# Nanobody design against a RimM N-terminal domain-containing protein

The target is a RimM N-terminal domain-containing protein, with this sequence: MTNQNYFIVGKLGKPHSLKGFQYINIEYFFRNFDLKEITLQIEGVNFVVEEFKKHLKNRNLIKFKSYDTIESISNLRNMDVTINRDFINTFINENKLPWPGFFIGQELKDNDYKFLSYEVLNNIYFLKISGVEMSVPYNSNFFIYENDNLTLLDSSLTI

The starting nanobody, numbered sequentially along its chain, is: QVQLQESGGGLVQPGGSLRLSCSASGSTIIGYNLGWYRQALGKQRELVANIYVGGVTEYIDSVKGRFTISRDNAKNMVYLQMNSLKPEDTAVYFCNARLPLRLRGRRLLEYWGQGTQVTVSS

Computed backbone of the complex, before any changes:
Amino acid sequence: MTNQNYFIVGKLGKPHSLKGFQYINIEYFFRNFDLKEITLQIEGVNFVVEEFKKHLKNRNLIKFKSYDTIESISNLRNMDVTINRDFINTFINENKLPWPGFFIGQELKDNDYKFLSYEVLNNIYFLKISGVEMSVPYNSNFFIYENDNLTLLDSSLTI
Amino acid sequence: QVQLQESGGGLVQPGGSLRLSCSASGSTIIGYNLGWYRQALGKQRELVANIYVGGVTEYIDSVKGRFTISRDNAKNMVYLQMNSLKPEDTAVYFCNARLPLRLRGRRLLEYWGQGTQVTVSS
Repeated sequence: MTNQNYFIVGKLGKPHSLKGFQYINIEYFFRNFDLKEITLQIEGVNFVVEEFKKHLKNRNLIKFKSYDTIESISNLRNMDVTINRDFINTFINENKLPWPGFFIGQELKDNDYKFLSYEVLNNIYFLKISGVEMSVPYNSNFFIYENDNLTLLDSSLTI
Repeated sequence: QVQLQESGGGLVQPGGSLRLSCSASGSTIIGYNLGWYRQALGKQRELVANIYVGGVTEYIDSVKGRFTISRDNAKNMVYLQMNSLKPEDTAVYFCNARLPLRLRGRRLLEYWGQGTQVTVSS
């Protein structure tokens, strides 16, 4: 996934009773953004988001521009939602950090650390890094993103 | 902070063609949704065409089949090819750039050019 032009960030679910709305299971990182007018790719076809909203119990609904009926979206169920590689790391969250999946398999700046994987536990991102025994919480106490480089703050390793 | 400058407007006969260009500076347009709007004398500004990140296009019904929006990300350019022009297409045409990427609750960042006049008249 990290060497492809597109990253999987979620999966579409069943249609909802509204015109053209359907459920989406998108990674928690992206739920902090107003996705209106963002382009997503599904099965090689680009879709423009018309509306992205919260529904009951942390579920989310999405509607794409020009897809106004159940018939127009019925075949999208269970399809992966992707974001273009050239665009995805411009999603910068409130901690001034990009989506961590972009960096899988890359070396962190100015050290021997390599980003191996991440996991999400209770909506918190934890990064597994070679040379670091414990998973590291993905926040501004432990990471800084500057000049297109992700840096692990060395003093944070003693948590 | 994108600065937009339109060009290519002018006087043309009905049935004629014009190509509008919009040059962007200050930032690459690759992450921007881009559009052309127009405003006729005494009327509200209206959308003409959008081209989104990734190349999806949309048009108002009155220009479908006659107008084509395109983008060249490498040259930082947006174009509107206008064919089969009609007197009702007479307007000032504005280039627009919108950065759709925003945290929930933040305002859309949007930039406009100064406009270029298109006049369709015998």

All structures and binding outcomes here are computed predictions, and none has been measured in an experiment.

Trial 1. The mutation L101D is predicted to bind much more weakly than the starting design, which remains the template (the best design so far). In the binder's CDR3, L101 rests against target F33, T90 and F91. With aspartate there, the complex cannot be modelled with confidence, probably because a short, charged side chain pays to shed water and gains little beside aromatic rings.

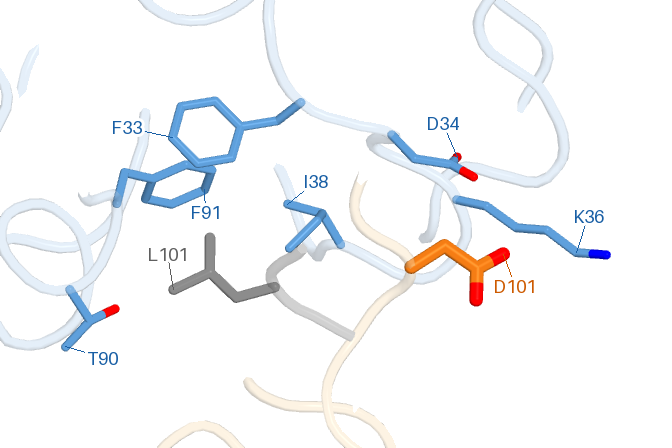
L101D laid onto the template's pose, with the old side chain in gray, the new one in orange and target residues, including F33, T90 and F91, in blue. Here and below, any dashes link polar atoms that lie close in one sampled model; only those that persist from model to model count as bonds in the text.

Trial 2. N33A, R98N and L103S together rank far worse and are dropped. In the template, N33 of CDR1 hydrogen-bonds to the backbone of target E37, while R98 of CDR3 forms a salt bridge with its side chain. Binder L103 lies against target N32, F33 and N93. The variant has no reliable pose, and the loss of polar pairing, hydrophobic contact or both could be responsible.

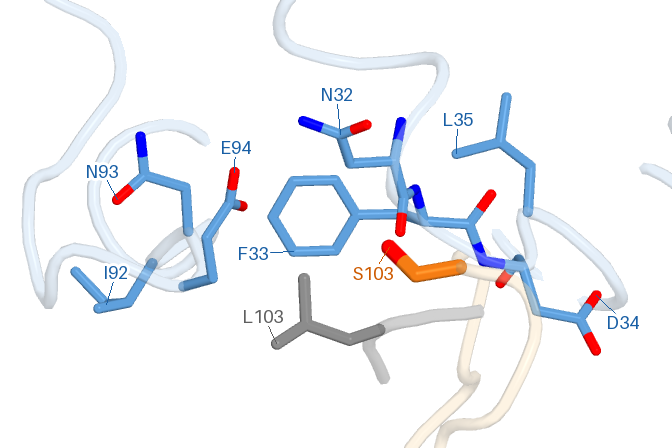
L103S laid onto the template's pose, near target N32, F33 and N93.

Trial 3. With N33Q and R98K, the modelled interaction gets much weaker, so the template stands. Both binder residues engage target E37, and both replacements preserve the general chemistry, yet no dependable complex emerges. Geometry may matter here: glutamine is longer than asparagine, and lysine lacks arginine's flat, multiply hydrogen-bonding tip. Either mutation could account for the result.

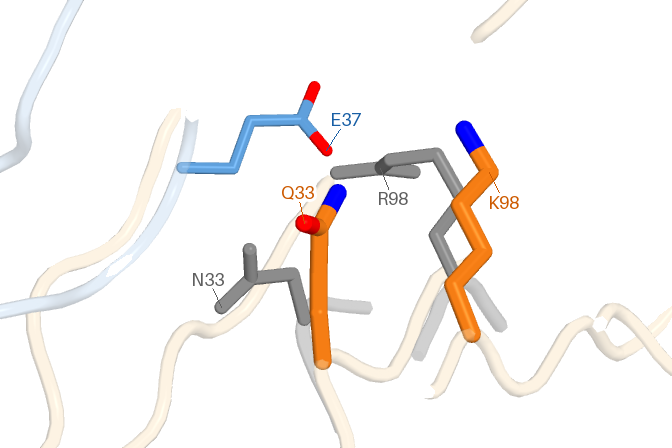
N33Q and R98K beside target E37.

Trial 4. L101I is predicted to bind more tightly and becomes the template. Isoleucine keeps leucine's contacts with target F33, T90 and F91 and adds I38 and F87. Elsewhere, binder I30 now touches target D86. The side chain is still hydrophobic but branches closer to the backbone, a shape that appears to fit this largely nonpolar pocket more fully.

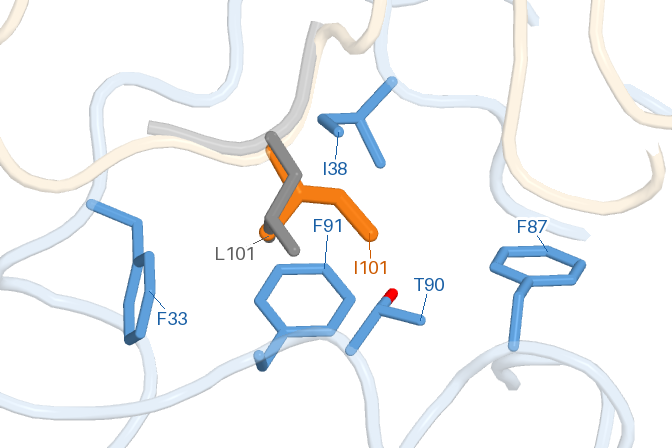
L101I among target F33, I38, F87, T90 and F91.

Trial 5. For I101K, the predicted effect is strongly negative, and isoleucine stays. Binder I101 sits among target F33, I38, F87, T90 and F91, whereas the lysine variant cannot be placed reliably. Taken with L101D, this suggests that the pocket disfavors a charge of either sign.

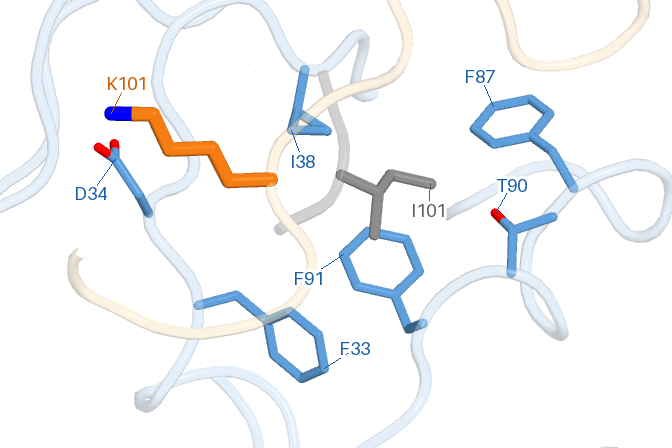
I101K laid onto the template's pose, among target F33, I38, F87, T90 and F91.

Trial 6. The G54R variant is expected to be a much weaker binder and is set aside. G54 in the binder's CDR2 makes a backbone hydrogen bond to target N46, and with arginine the binding mode becomes uncertain. The loop may need a conformation that glycine adopts easily, or there may be no room for a large side chain.

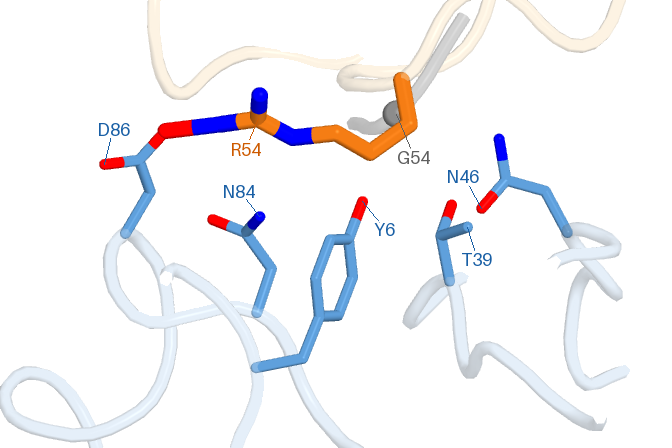
G54R with target Y6, T39, N46, N84 and D86.

Trial 7. N33Y ranks far worse, leaving the template unchanged. The small amide of binder N33 hydrogen-bonds to the backbone of target E37, and the tyrosine variant finds no convincing pose. A bulky ring probably cannot put a polar group in the same spot. Unlike trials 2 and 3, this shows that position 33 is sensitive on its own.

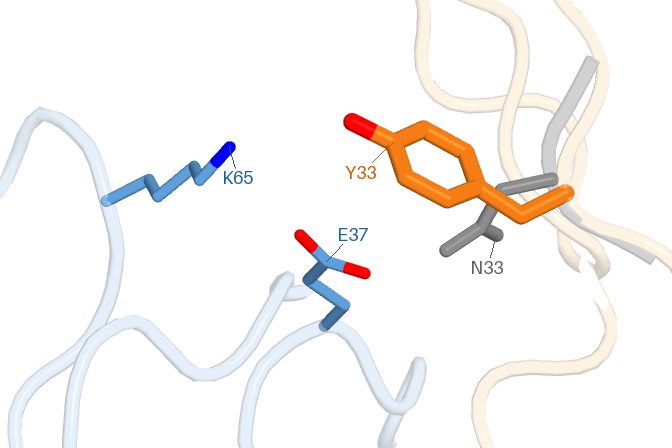
N33Y near target E37 and K65.

Trial 8. With G31F and R106E, the modelled interaction gets stronger, and both mutations enter the template. G31 in the binder's CDR1 only grazes target F87, while phenylalanine lies against both F87 and T90 on a target helix. The contact between binder I30 and target D86 is lost. Binder position 106, in CDR3, has no lasting contact as either residue. The added nonpolar packing is a plausible cause, but its effect cannot be separated from the charge reversal.

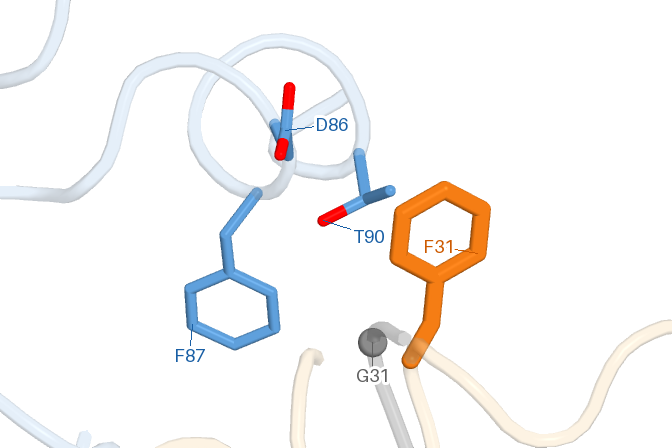
G31F beside target D86, F87 and T90.

Trial 9. I101L, a return to the starting residue, is predicted to bind more weakly and is not kept. Leucine retains target I38, T90 and F91 but loses F33 and F87. Isoleucine now ranks above leucine in two backgrounds, and in both it alone reaches target F87, which supports a preference for its shape as well as its hydrophobicity.

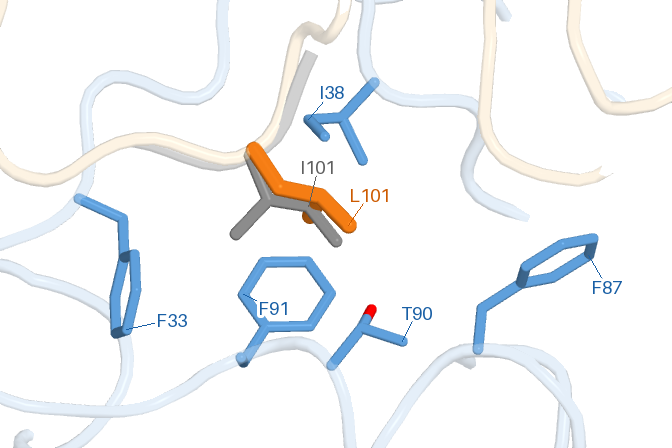
I101L among target F33, I38, F87, T90 and F91.

Trial 10. R98E with L103E has a large negative predicted effect, and neither is retained. In the template, R98 pairs with target E37, and binder L103 covers target N32, F33, N93 and E94. The variant yields no trustworthy pose. Each new glutamate would sit near a target glutamate, so repulsion is a reasonable explanation, though the share of each mutation is unknown.

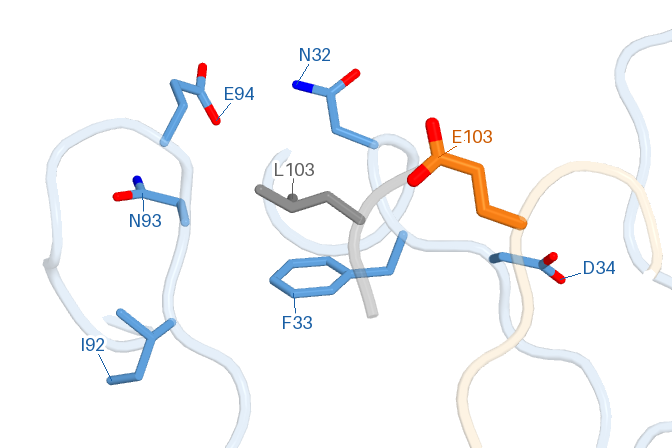
L103E laid onto the template's pose, near target N32, F33, N93 and E94.

Trial 11. Y52I is expected to give a much weaker binder, so tyrosine remains. From CDR2, binder Y52 spreads across target E37, V48 and K65, while the isoleucine variant has no well-defined placement. A broad ring can cover both the valine and the carbon stems of the charged residues, a span that the shorter isoleucine probably cannot match.

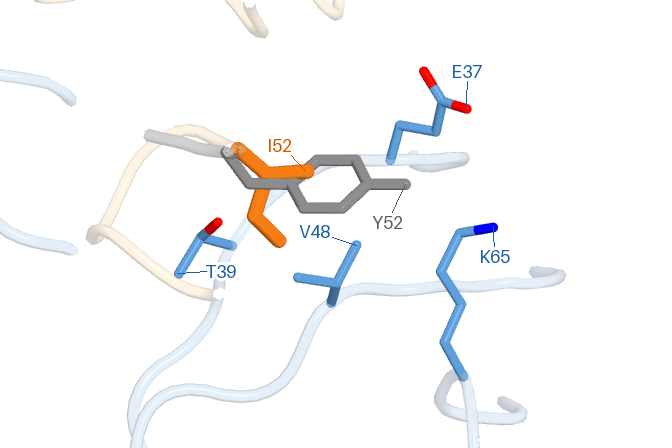
Y52I laid onto the template's pose, with target E37, T39, V48 and K65.

Trial 12. P100L ranks far worse and is discarded. P100 in the binder's CDR3 touches target I38. Leucine keeps that contact and adds target F87, but neighboring binder I101 loses its own contact with I38. This exchange hardly explains so large a drop. Proline may hold the loop in a useful shape, or leucine may crowd its neighbor.

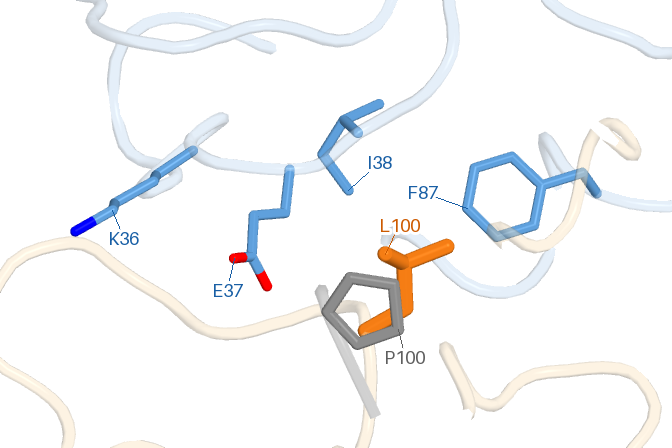
P100L with target K36, E37, I38 and F87.

Trial 13. Combining V56G and L103R makes the modelled interaction weaker, and the template holds. In CDR2, binder V56 leans on target N46 and V48, contacts that glycine gives up. At binder position 103, arginine still lies against target F33 and N93 and adds hydrogen bonds to the backbone of I92 and N93, but loses N32 and E94. Binder I101 also loses target I38. The new bonds apparently do not make up for the lost packing, although the effect of L103R alone is unknown.

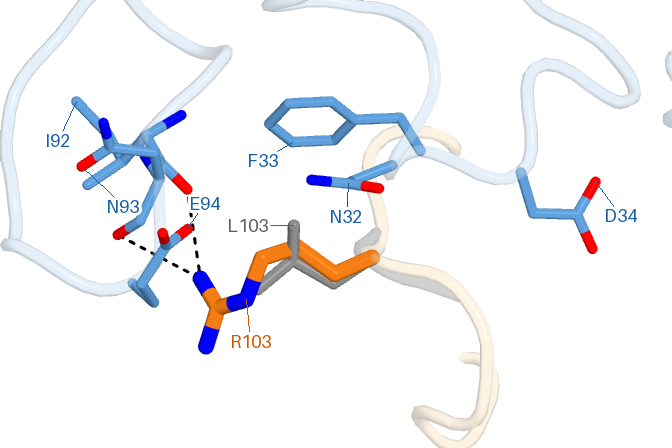
L103R with target N32, F33, I92, N93 and E94.

Trial 14. R102M and L103N together are predicted to bind much more weakly and are dropped. Binder R102 holds target D34 through a salt bridge, packing and a hydrogen bond between backbones, whereas methionine makes no persistent contact. Asparagine at binder position 103 merely brushes target F33 and I92. Binder R104 also loses its hydrogen bonds to target R31 and N32 and its packing against F33. This stretch of CDR3 seems to work as a unit, with either mutation possibly loosening the rest.

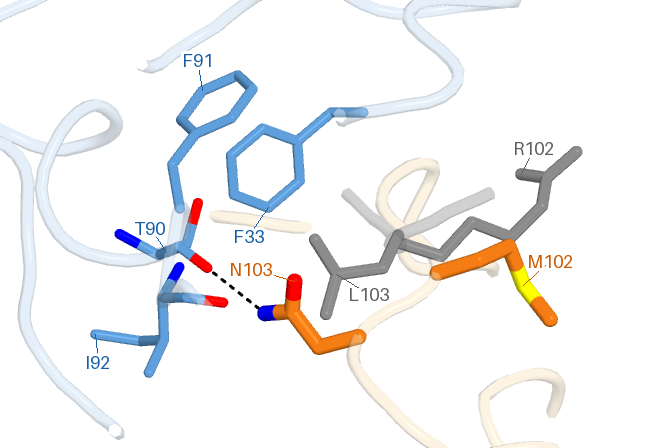
R102M and L103N, with the old binder laid onto the new pose, near target F33, T90, F91 and I92.

Trial 15. The predicted effect of E58Q plus P100K is strongly negative, so the template is unchanged. E58 in the binder's CDR2 forms a salt bridge with target K65, and binder P100 sits against target I38. The variant cannot be positioned with confidence. Glutamine removes the pairing charge, while lysine replaces a rigid residue and brings a charge to a nonpolar spot, and either could be costly.

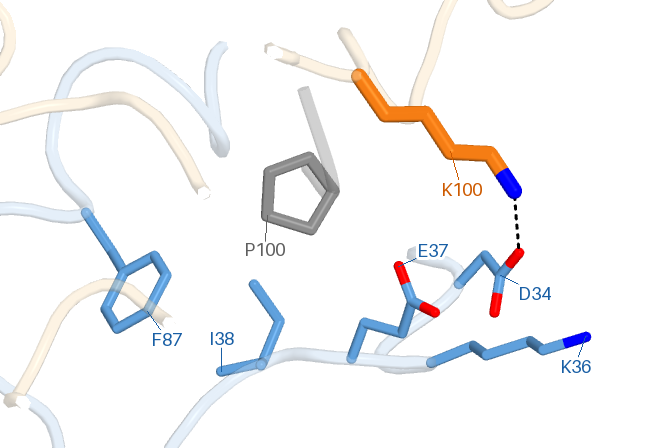
P100K with target D34, K36, E37, I38 and F87.

Trial 16. R107K ranks about the same as the template and is not adopted from this trial. Neither arginine nor lysine at this binder CDR3 position makes a stable contact with the target. The swap also preserves the charge, which is consistent with its having little effect.

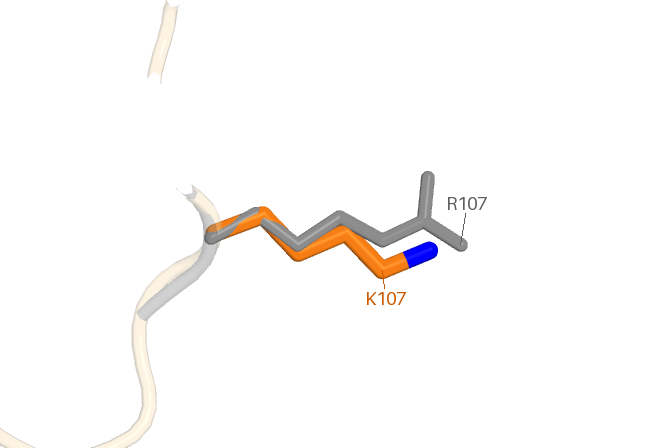
R107K, with no target residue close enough to be drawn.

Trial 17. F31N, L99N and R107K together are predicted to bind more tightly, and all are carried forward. Binder N31 still rests on target F87 and T90 and adds a hydrogen bond to the backbone of D86. Binder positions 99 and 107 in CDR3 have no steady partner before or after, but binder P100 gains a contact with target F87. Since R107K alone changes little, the gain probably comes from the new hydrogen bond, an indirect effect of L99N on the loop, or both.

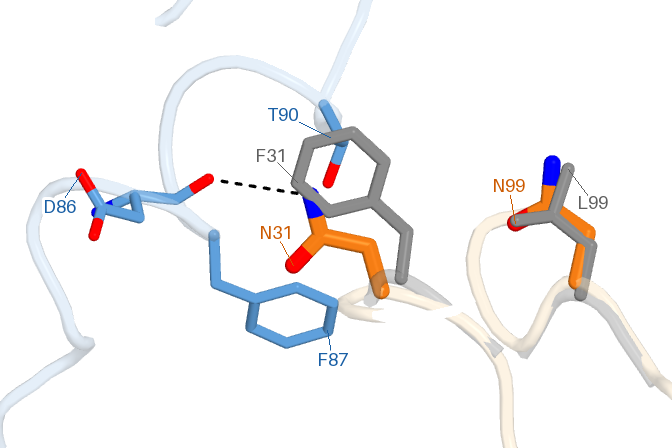
F31N and L99N with target D86, F87 and T90.

The best design overall is that of trial 17, which differs from the start by G31N, L99N, L101I, R106E and R107K. It ranks far better than the starting nanobody, and its interface is predicted with confidence.

Its sequence is: QVQLQESGGGLVQPGGSLRLSCSASGSTIINYNLGWYRQALGKQRELVANIYVGGVTEYIDSVKGRFTISRDNAKNMVYLQMNSLKPEDTAVYFCNARNPIRLRGEKLLEYWGQGTQVTVSS

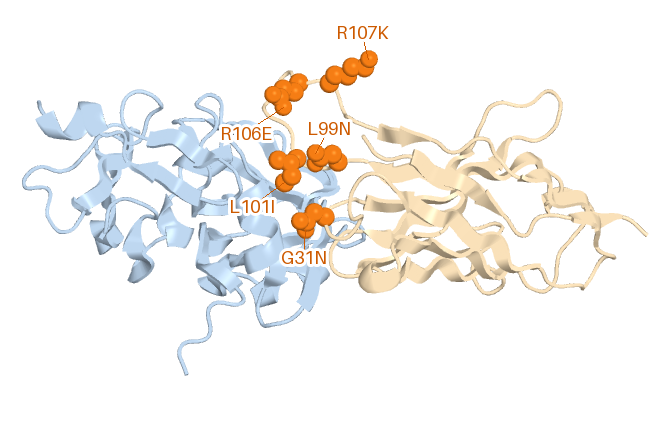
The whole final complex, with the target in pale blue, the binder in pale orange and side chains that differ from the start as orange spheres.

Against this target, the predictions favor a hydrophobic side chain at binder position 101, in the pocket formed by target F33, I38, F87, T90 and F91. Isoleucine is preferred to leucine, and both are far preferable to aspartate or lysine. Around it, the favored CDR3 has proline at 100 against target I38 and F87, arginine at 102 paired with target D34, leucine at 103 over target F33 and N93, and arginine at 104 bonded to the backbone of target R31 and N32.

Along the target's strands, the predictions favor the binder's small, polar N33 and positive R98 at target E37, an aromatic Y52 and a glycine at 54. The best design also keeps binder V56 against target V48 and binder E58 opposite target K65. At binder position 31, it has an asparagine that both packs and hydrogen-bonds on the target helix. Support for binder positions 31, 56, 58, 98, 102 and 103 comes from combined mutations, and that for 104 from contacts alone. The changes the predictions most clearly disfavor in the binder are a charge at 101, a bulky replacement at 33, 54 or 100, and loss of the ring at 52.